# Reshaping a nanobody's interface with a GDSL-like lipase

Our target was a GDSL-like lipase/acylhydrolase family protein from Marinirhabdus gelatinilytica.

Target sequence: MHKLDSKIWDKMILQENGQHAFENPREALASFNTYKAYFEGKPTQVYIFMTWAYEGHPEMTGALDSLYTQAAMENGLTKLPVGLGWRDVMATNPPFELLSADGVHPSMHGTYFSAAMLFEMISGQVVTNNPYTTPLNEEDAEVLKEFAHQAVLEHFN

Starting nanobody, numbered sequentially along the chain: EVQLVESGGGLVQTGGSLRLSCTASGSDANLFAMGWYRQVPGTQYELVAGILISGSARYEDSVKGRFTISRDNAKNTLYLQMNSLKPEDTGMYYCAGYNSRTYEKSWGQGTQVTVSS

Here is the predicted structure of the unmutated complex.
């Protein structure tokens, strides 16, 4: 909060810990409500970053989507439905994993995909027109950009 | 719900060709992603080729250059053109589809492909 008080930001992305949000949704909602009061009357556009399901826990996607939808609606915030895009990718049984070996944090592919969705949602530019593929091989990067674009069309706006 | 029906399997000699078809029917049959999967005896299912509603396609390494996936969204039909067939391509081939609006994944009944030496 002190650092936020020192500057006026054009855009802010807020994120709750995925396990905490899933296990304690009322506490997570209260945290988002606190930020509403701080940004009221400011020109800052505030987004909330919906995260993904952990390995072996596909039910987390629906639970997180419900929580973030409620938080967005109650606080006038914009939901970034990254976790829905993760579900779309994994439903096609790709040859790569979005989760790292710990089953919780993103792999390099998961990080790239999440960034691709964020790029399109925040910048308004179509991510499949963006040429950056590093650190992924070109084939995987192009596939993930296609998924990200389609997921933005299906789940954002 | 969506129903998927495969056709086009059969017996073919090494070096031959087959064309598989899969027609989606039912409510909301305009699927986000479709793909062909195969199972050889004693193995797990593997993705042979996948295609998004946009037409963006991907292939398993062993079939690149020999197989071509395509879809006709107006007819809700998925195709797999299989050329230069090898005995290791033998297996049951399944069509699968994913609906991003309902999160439902649908499977066909499978069609047998047998490549004789």
């Amino acid at each position: 909060m002190h650092k936020l008080d020192s500057k006026i930001w054009d855009k802010m992305i807020l994120q709750e810990n995925g396990q905490h949000a899933f296990e304690n949704p009322r506490e997570a909602l209260a945290s988002f409500n606190t930020y509403k009061a701080y940004f009221e009357g400011k020109p800052t556009q505030v987004y909330i970053f919906m995260t993904w399901a952990y390995e072996g826990h596909p039910e987390m996607t629906g639970a997180l989507d419900s929580l973030y939808t409620q938080a967005a609606m109650e606080n006038g915030l914009t939901k970034l439905p990254v976790g829905l895009g993760w579900r779309d990718v994994m439903a096609t049984n790709p040859p790569f994993e979005l989760l790292s070996a710990d089953g919780v944090h993103p792999s390099m592919h998961g990080t790239y995909f999440s960034a691709a969705m964020l790029f399109e949602m925040i910048s308004g530019q179509v991510v499949t027109n963006n040429p950056y593929t590093t650190p992924l091989n070109e084939e995987d990067a192009e596939v993930l950009k296609e998924f990200a674009h389609q997921a933005v069309l299906e789940h954002f706006n | 719900e969506v129903q998927l029906v495969e056709s086009g399997g059969g017996l073919v000699q090494t070096g031959g060709s087959l064309r598989l078809s899969c027609t989606a029917s039912g409510s909301d049959a305009n699927l986000f992603a479709m793909g062909w999967y195969r199972q050889v005896p004693g193995t797990q299912y593997e993705l042979v080729a996948g295609i998004l509603i946009s037409g963006s396609a991907r292939y398993e390494d062993s079939v690149k250059g020999r197989f071509t996936i395509s879809r006709d969204n107006a007819k809700n039909t998925l195709y797999l053109q299989m050329n230069s067939l090898k005995p290791e391509d033998t297996g049951m081939y399944y069509c699968a589809g994913y609906n991003s609006r309902t999160y439902e994944k649908s499977w066909g009944q499978g069609t047998q492909v047998t490549v004789s030496s």

Every structure and binding effect you will meet here was predicted by computation, and none was measured.

## CDR1 and CDR3 beside the target's Glu154

The first trial paired F32G with S100T, which seemed to diminish predicted affinity greatly against the starting design, our first incumbent. The binder's Phe32 had rested against target residues Asp88, Phe147, Gln150 and Glu154, while its Ser100 hydrogen-bonded to that same glutamate. The variant could not be placed reliably. Removing an aromatic ring plausibly left a hollow, but the two mutations were not separated.

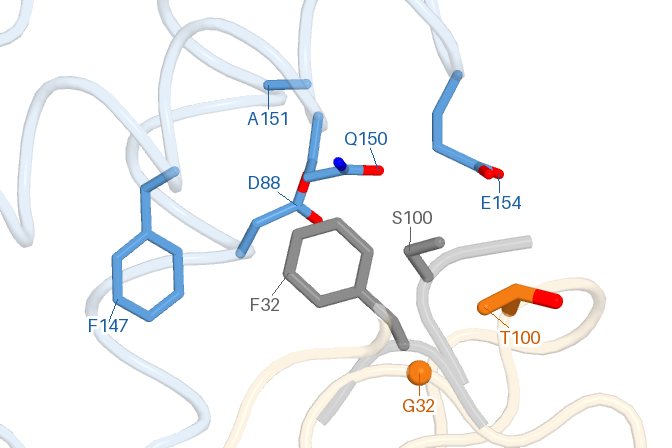
F32G and S100T laid onto the incumbent's pose near target Asp88, Phe147, Gln150 and Glu154, with old side chains gray, new ones orange and target residues blue. These views use one predicted model apiece and draw its polar contacts as dashes; the text follows the consensus of the predictions, so the two can differ.

## CDR2 and the surface around the target's Thr92

Next came R58Y, and its predicted affinity was lower than the incumbent's. The binder's Arg58 had hydrogen-bonded to the target's Thr92, backbone included, and leaned on target Pro94 and Val143. No trustworthy pose emerged for tyrosine in this setting, so what it did there remained unclear.

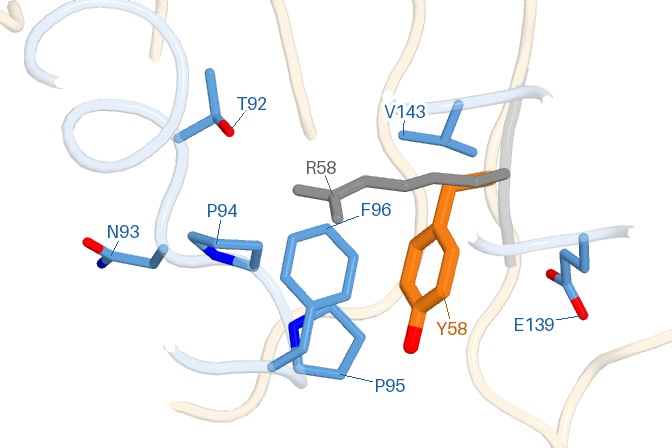
R58Y laid onto the incumbent's pose, beside target Thr92, Pro94 and Val143.

At the same position, R58N rendered the nanobody less potent at binding in the prediction. Asparagine can form hydrogen bonds, but was perhaps too short to span the target's Thr92, Pro94 and Val143. There was no dependable structure to confirm this.

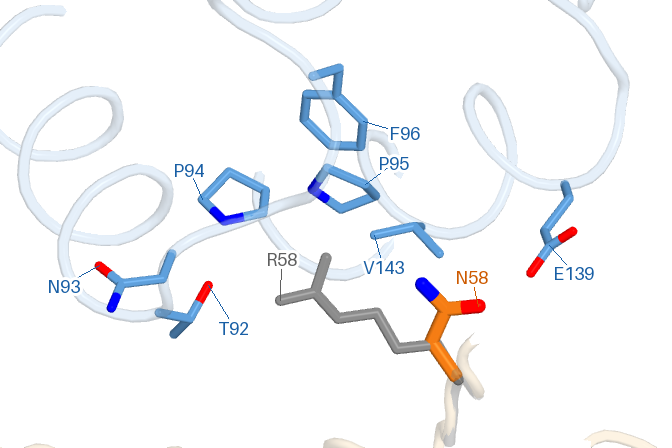
R58N overlaid on the incumbent's pose, near target Thr92, Pro94 and Val143.

It seemed from the modelling that the variant with L52H and Y98K bound far less strongly than the incumbent. The binder's Leu52 had lain against target Glu146 and Phe147, and its Tyr98 had hydrogen-bonded to target Asp88 while covering Ala91. Lysine might look like a natural partner for aspartate, yet the variant found no clear binding mode. Either mutation could have spoiled the fit.

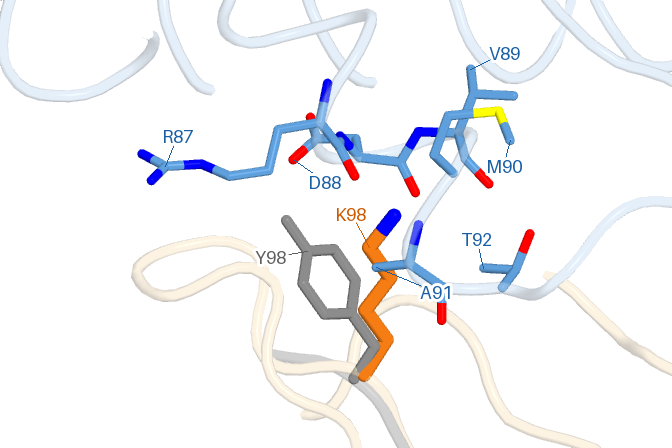
Y98K laid onto the incumbent's pose, facing target Arg87, Asp88, Ala91 and Thr92.

S56F, within the binder's CDR2, was predicted to disfavor binding heavily. The small serine had sat against the target's Glu146. The variant's placement was uncertain, but a phenyl ring may simply have needed more room than this spot offered.

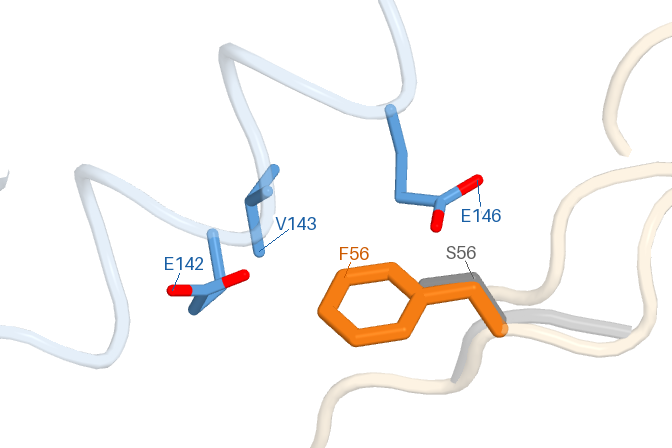
S56F overlaid on the incumbent's pose, beside target Glu142, Val143 and Glu146.

## Along the target's C-terminal helix

So here was the deal with S100A: it was predicted to bind better, and it became the incumbent. The binder's Ser100 had offered a hydrogen bond to the target's Glu154, whereas alanine simply nestled against that residue. A hydroxyl must shed water to enter an interface, so perhaps that bond had never repaid its cost.

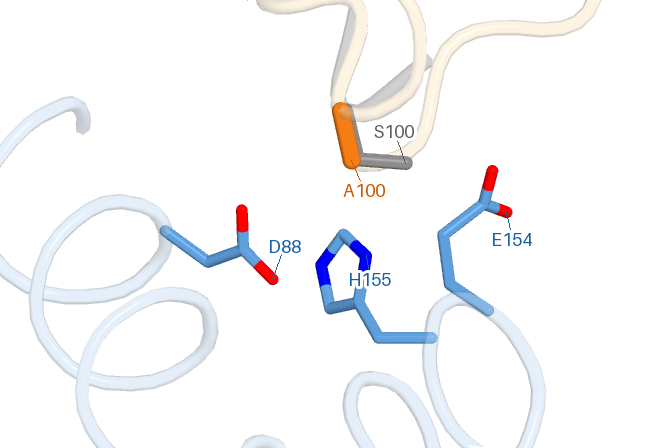
S100A beside target Asp88, Glu154 and His155.

On that new background, L52K seemed to cut predicted affinity sharply. The binder's leucine had touched both Glu146 and Phe147 of the target, and lysine yielded no convincing complex. With the earlier histidine variant, this suggested that a hydrophobic fit against the ring mattered more than courting the nearby acid.

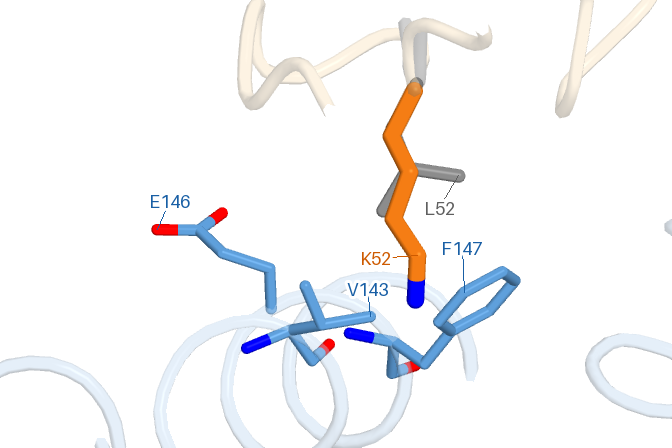
L52K laid onto the incumbent's pose, near target Val143, Glu146 and Phe147.

For S56V with Y103D, computed affinity was higher than the incumbent's, and both mutations were carried forward. The binder's Val56 kept the contact with target Glu146 and reached Val143, a modest hydrophobic addition. Its Asp103 stayed against target Arg87, as tyrosine had, and added a salt bridge.

Elsewhere, the binder's Leu47 met target Asn93 and Pro94, its Ser54 settled against target Glu146, and its Tyr37 lost a hydrogen bond to the target's Thr92 backbone. Both mutations made chemical sense, and neither could claim the gain alone.

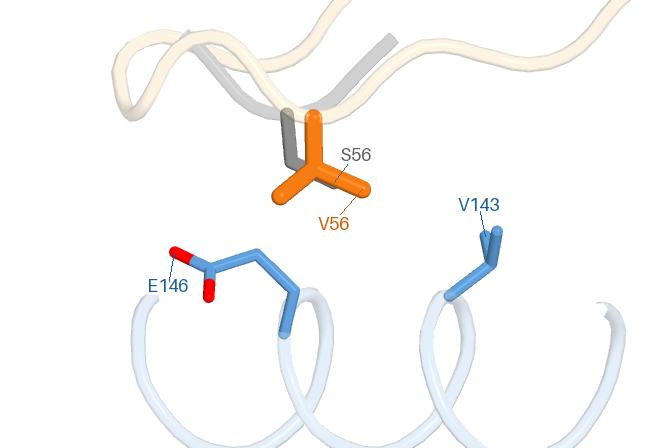
S56V beside target Val143 and Glu146.

## CDR3 between the target's helices

R101Y rendered the modelled nanobody far less potent at binding. Its Arg101 had lain against the target's Glu154 and formed a salt bridge with it. Tyrosine gave no reliable pose, and losing the positive charge was one reasonable explanation.

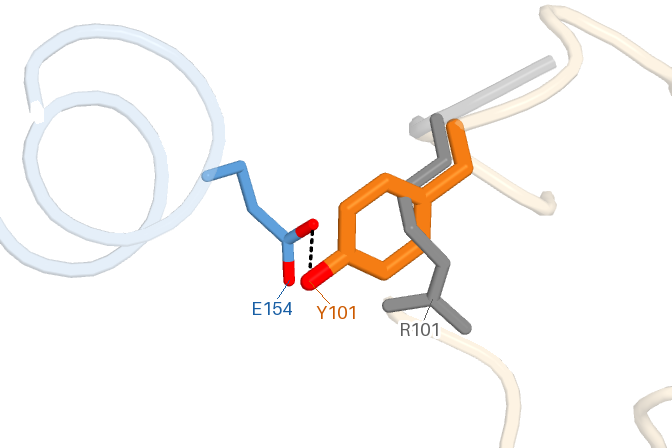
R101Y near target Glu154.

It seemed that combining R101H with K105Y gave much weaker predicted binding than the incumbent's. The binder's His101 made a hydrogen bond to target Glu154 in place of the salt bridge. Its Tyr105 preserved lysine's hydrogen bond to the target's Ala91 backbone and also pressed against that residue.

Around the target's loop, binder Arg58 gained contact with Pro95, while binder Tyr37 and Leu47 lost their packing against Asn93 and Pro94, respectively. The missing salt bridge was again a suspect, though the second mutation clouded the case.

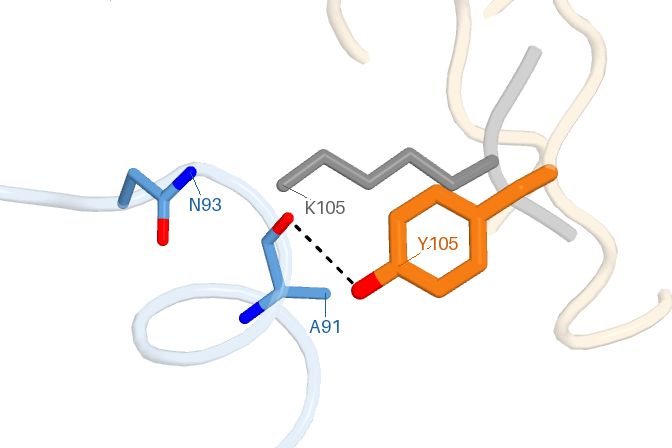
K105Y beside target Ala91 and Asn93.

A100Y, in the same binder loop, strongly disfavored predicted binding. Ala100 had fitted against target Glu154, with its backbone hydrogen-bonded to target Arg87. No clear pose was found for the variant, but a bulky ring could well have disrupted such a close approach.

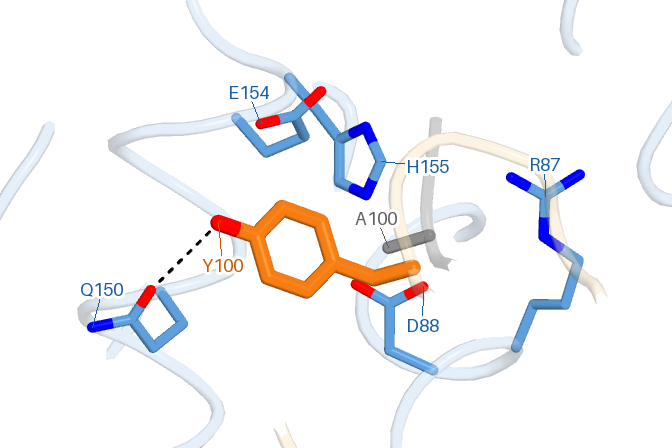
A100Y among target Arg87, Asp88, Gln150, Glu154 and His155.

And the story with Y98S? It was predicted to bind far worse. In the incumbent, Tyr98 hydrogen-bonded to the target's Arg87 and Asp88 and lay across its Asp88 and Ala91. Serine retained a hydroxyl but produced no settled complex. Like the earlier lysine variant, it suggested that the ring's shape and reach mattered.

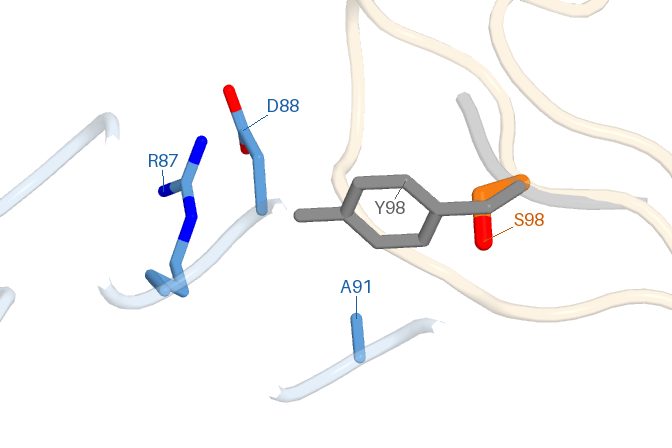
Y98S overlaid on the incumbent's pose, facing target Arg87, Asp88 and Ala91.

## Near the target's acidic side chains

Together, V56D and K105I seemed to reduce computed affinity drastically, leaving no credible pose. The binder's Val56 had touched target Val143 and Glu146, where aspartate risked charge repulsion. Its Lys105 had hydrogen-bonded to the target's Ala91 backbone, something an isoleucine side chain cannot do. Either or both could have been responsible.

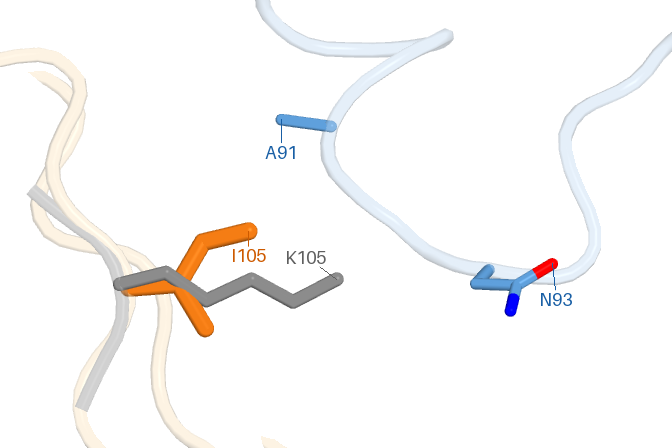
K105I laid onto the incumbent's pose, near target Ala91 and Asn93.

With F32D, predicted affinity was far below the incumbent's. The binder's phenylalanine had covered target Asp88, Phe147 and Gln150. The variant's position remained unresolved, but aspartate presumably lost that packing, as glycine would have, and brought a negative charge near an acid.

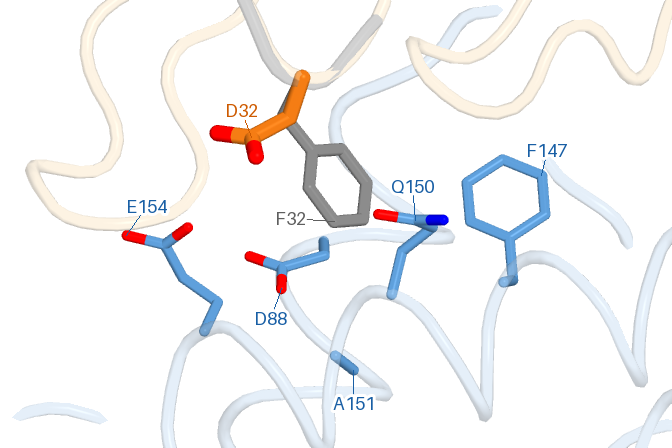
F32D overlaid on the incumbent's pose, among target Asp88, Phe147, Gln150 and Glu154.

## CDR2 from the target's prolines to Glu146

R58Y, tried on the current background, rendered the nanobody far more potent in predicted binding, and it became the incumbent. By now the binder's Arg58 had shifted, hydrogen-bonding to the target's Pro94 backbone and touching its Phe96. Tyrosine instead bonded to the target's Thr92 backbone and lay against its Pro94, Pro95, Val143 and Phe147, a nonpolar patch well suited to a ring. The binder's Ala33 and Tyr98 also reached target Thr92, and its Lys105 hydrogen-bonded to target Asn93.

Remember that this very mutation had lost in the second trial. The intervening S100A, S56V and Y103D had apparently changed what this position could accommodate, although the contacts did not reveal which mattered.

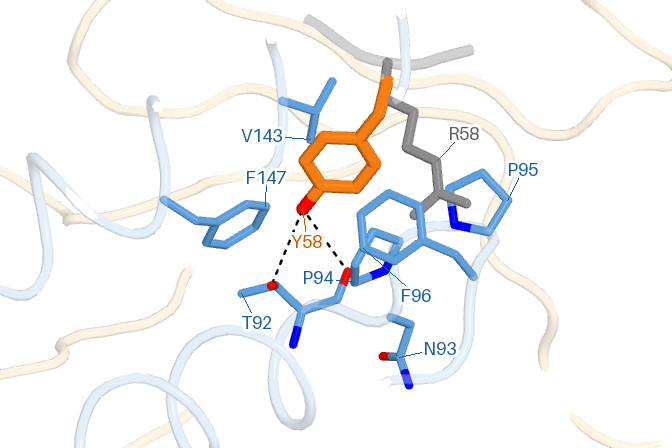
R58Y among target Thr92, Pro94, Pro95, Val143 and Phe147.

It seemed that the S54R variant bound about as strongly as the incumbent in the prediction, so serine stayed. The binder's Ser54 had touched and hydrogen-bonded to target Glu146. Arginine kept the packing, formed a salt bridge there and hydrogen-bonded to target Thr128. Perhaps the cost of ordering a long, flexible side chain cancelled those gains.

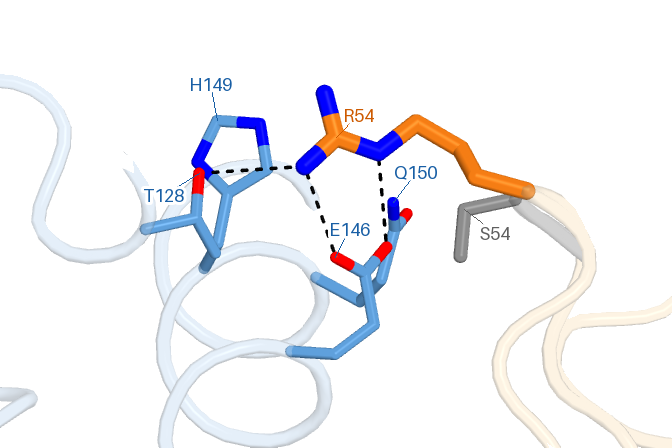
S54R beside target Thr128, Glu146, His149 and Gln150.

## The interface as a whole

The best design carried S56V, R58Y, S100A and Y103D. It was predicted to bind far better than the starting nanobody, and its interface was modelled with confidence.

Final sequence: EVQLVESGGGLVQTGGSLRLSCTASGSDANLFAMGWYRQVPGTQYELVAGILISGVAYYEDSVKGRFTISRDNAKNTLYLQMNSLKPEDTGMYYCAGYNARTDEKSWGQGTQVTVSS

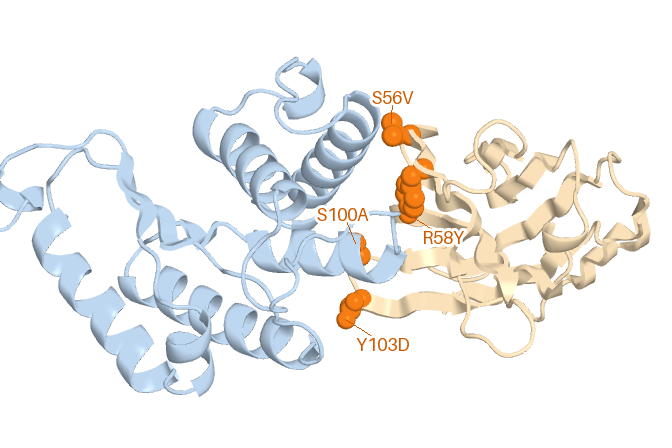
The final complex, with the target pale blue, the binder pale orange and the side chains changed by S56V, R58Y, S100A and Y103D as orange spheres.

So what did this target want? The predictions favored an aromatic and hydrophobic core on the binder: Phe32 and Leu52 against target Phe147, Tyr98 bonding to target Arg87 and Asp88, and Tyr58 by the target's prolines, the last only once the other mutations were present. They favored compact neighbors, with alanine at binder position 100 and valine at 56. That valine arrived together with Asp103, which complemented target Arg87.

They also favored keeping the binder's Arg101, although it made no contact in the final model, and, less certainly, its Lys105, which was never changed alone. On the binder, they disfavored bulky rings at 56 or 100, charges at 32 or 52, and loss of the ring at 98. An extra polar contact, by itself, was no promise of better predicted binding.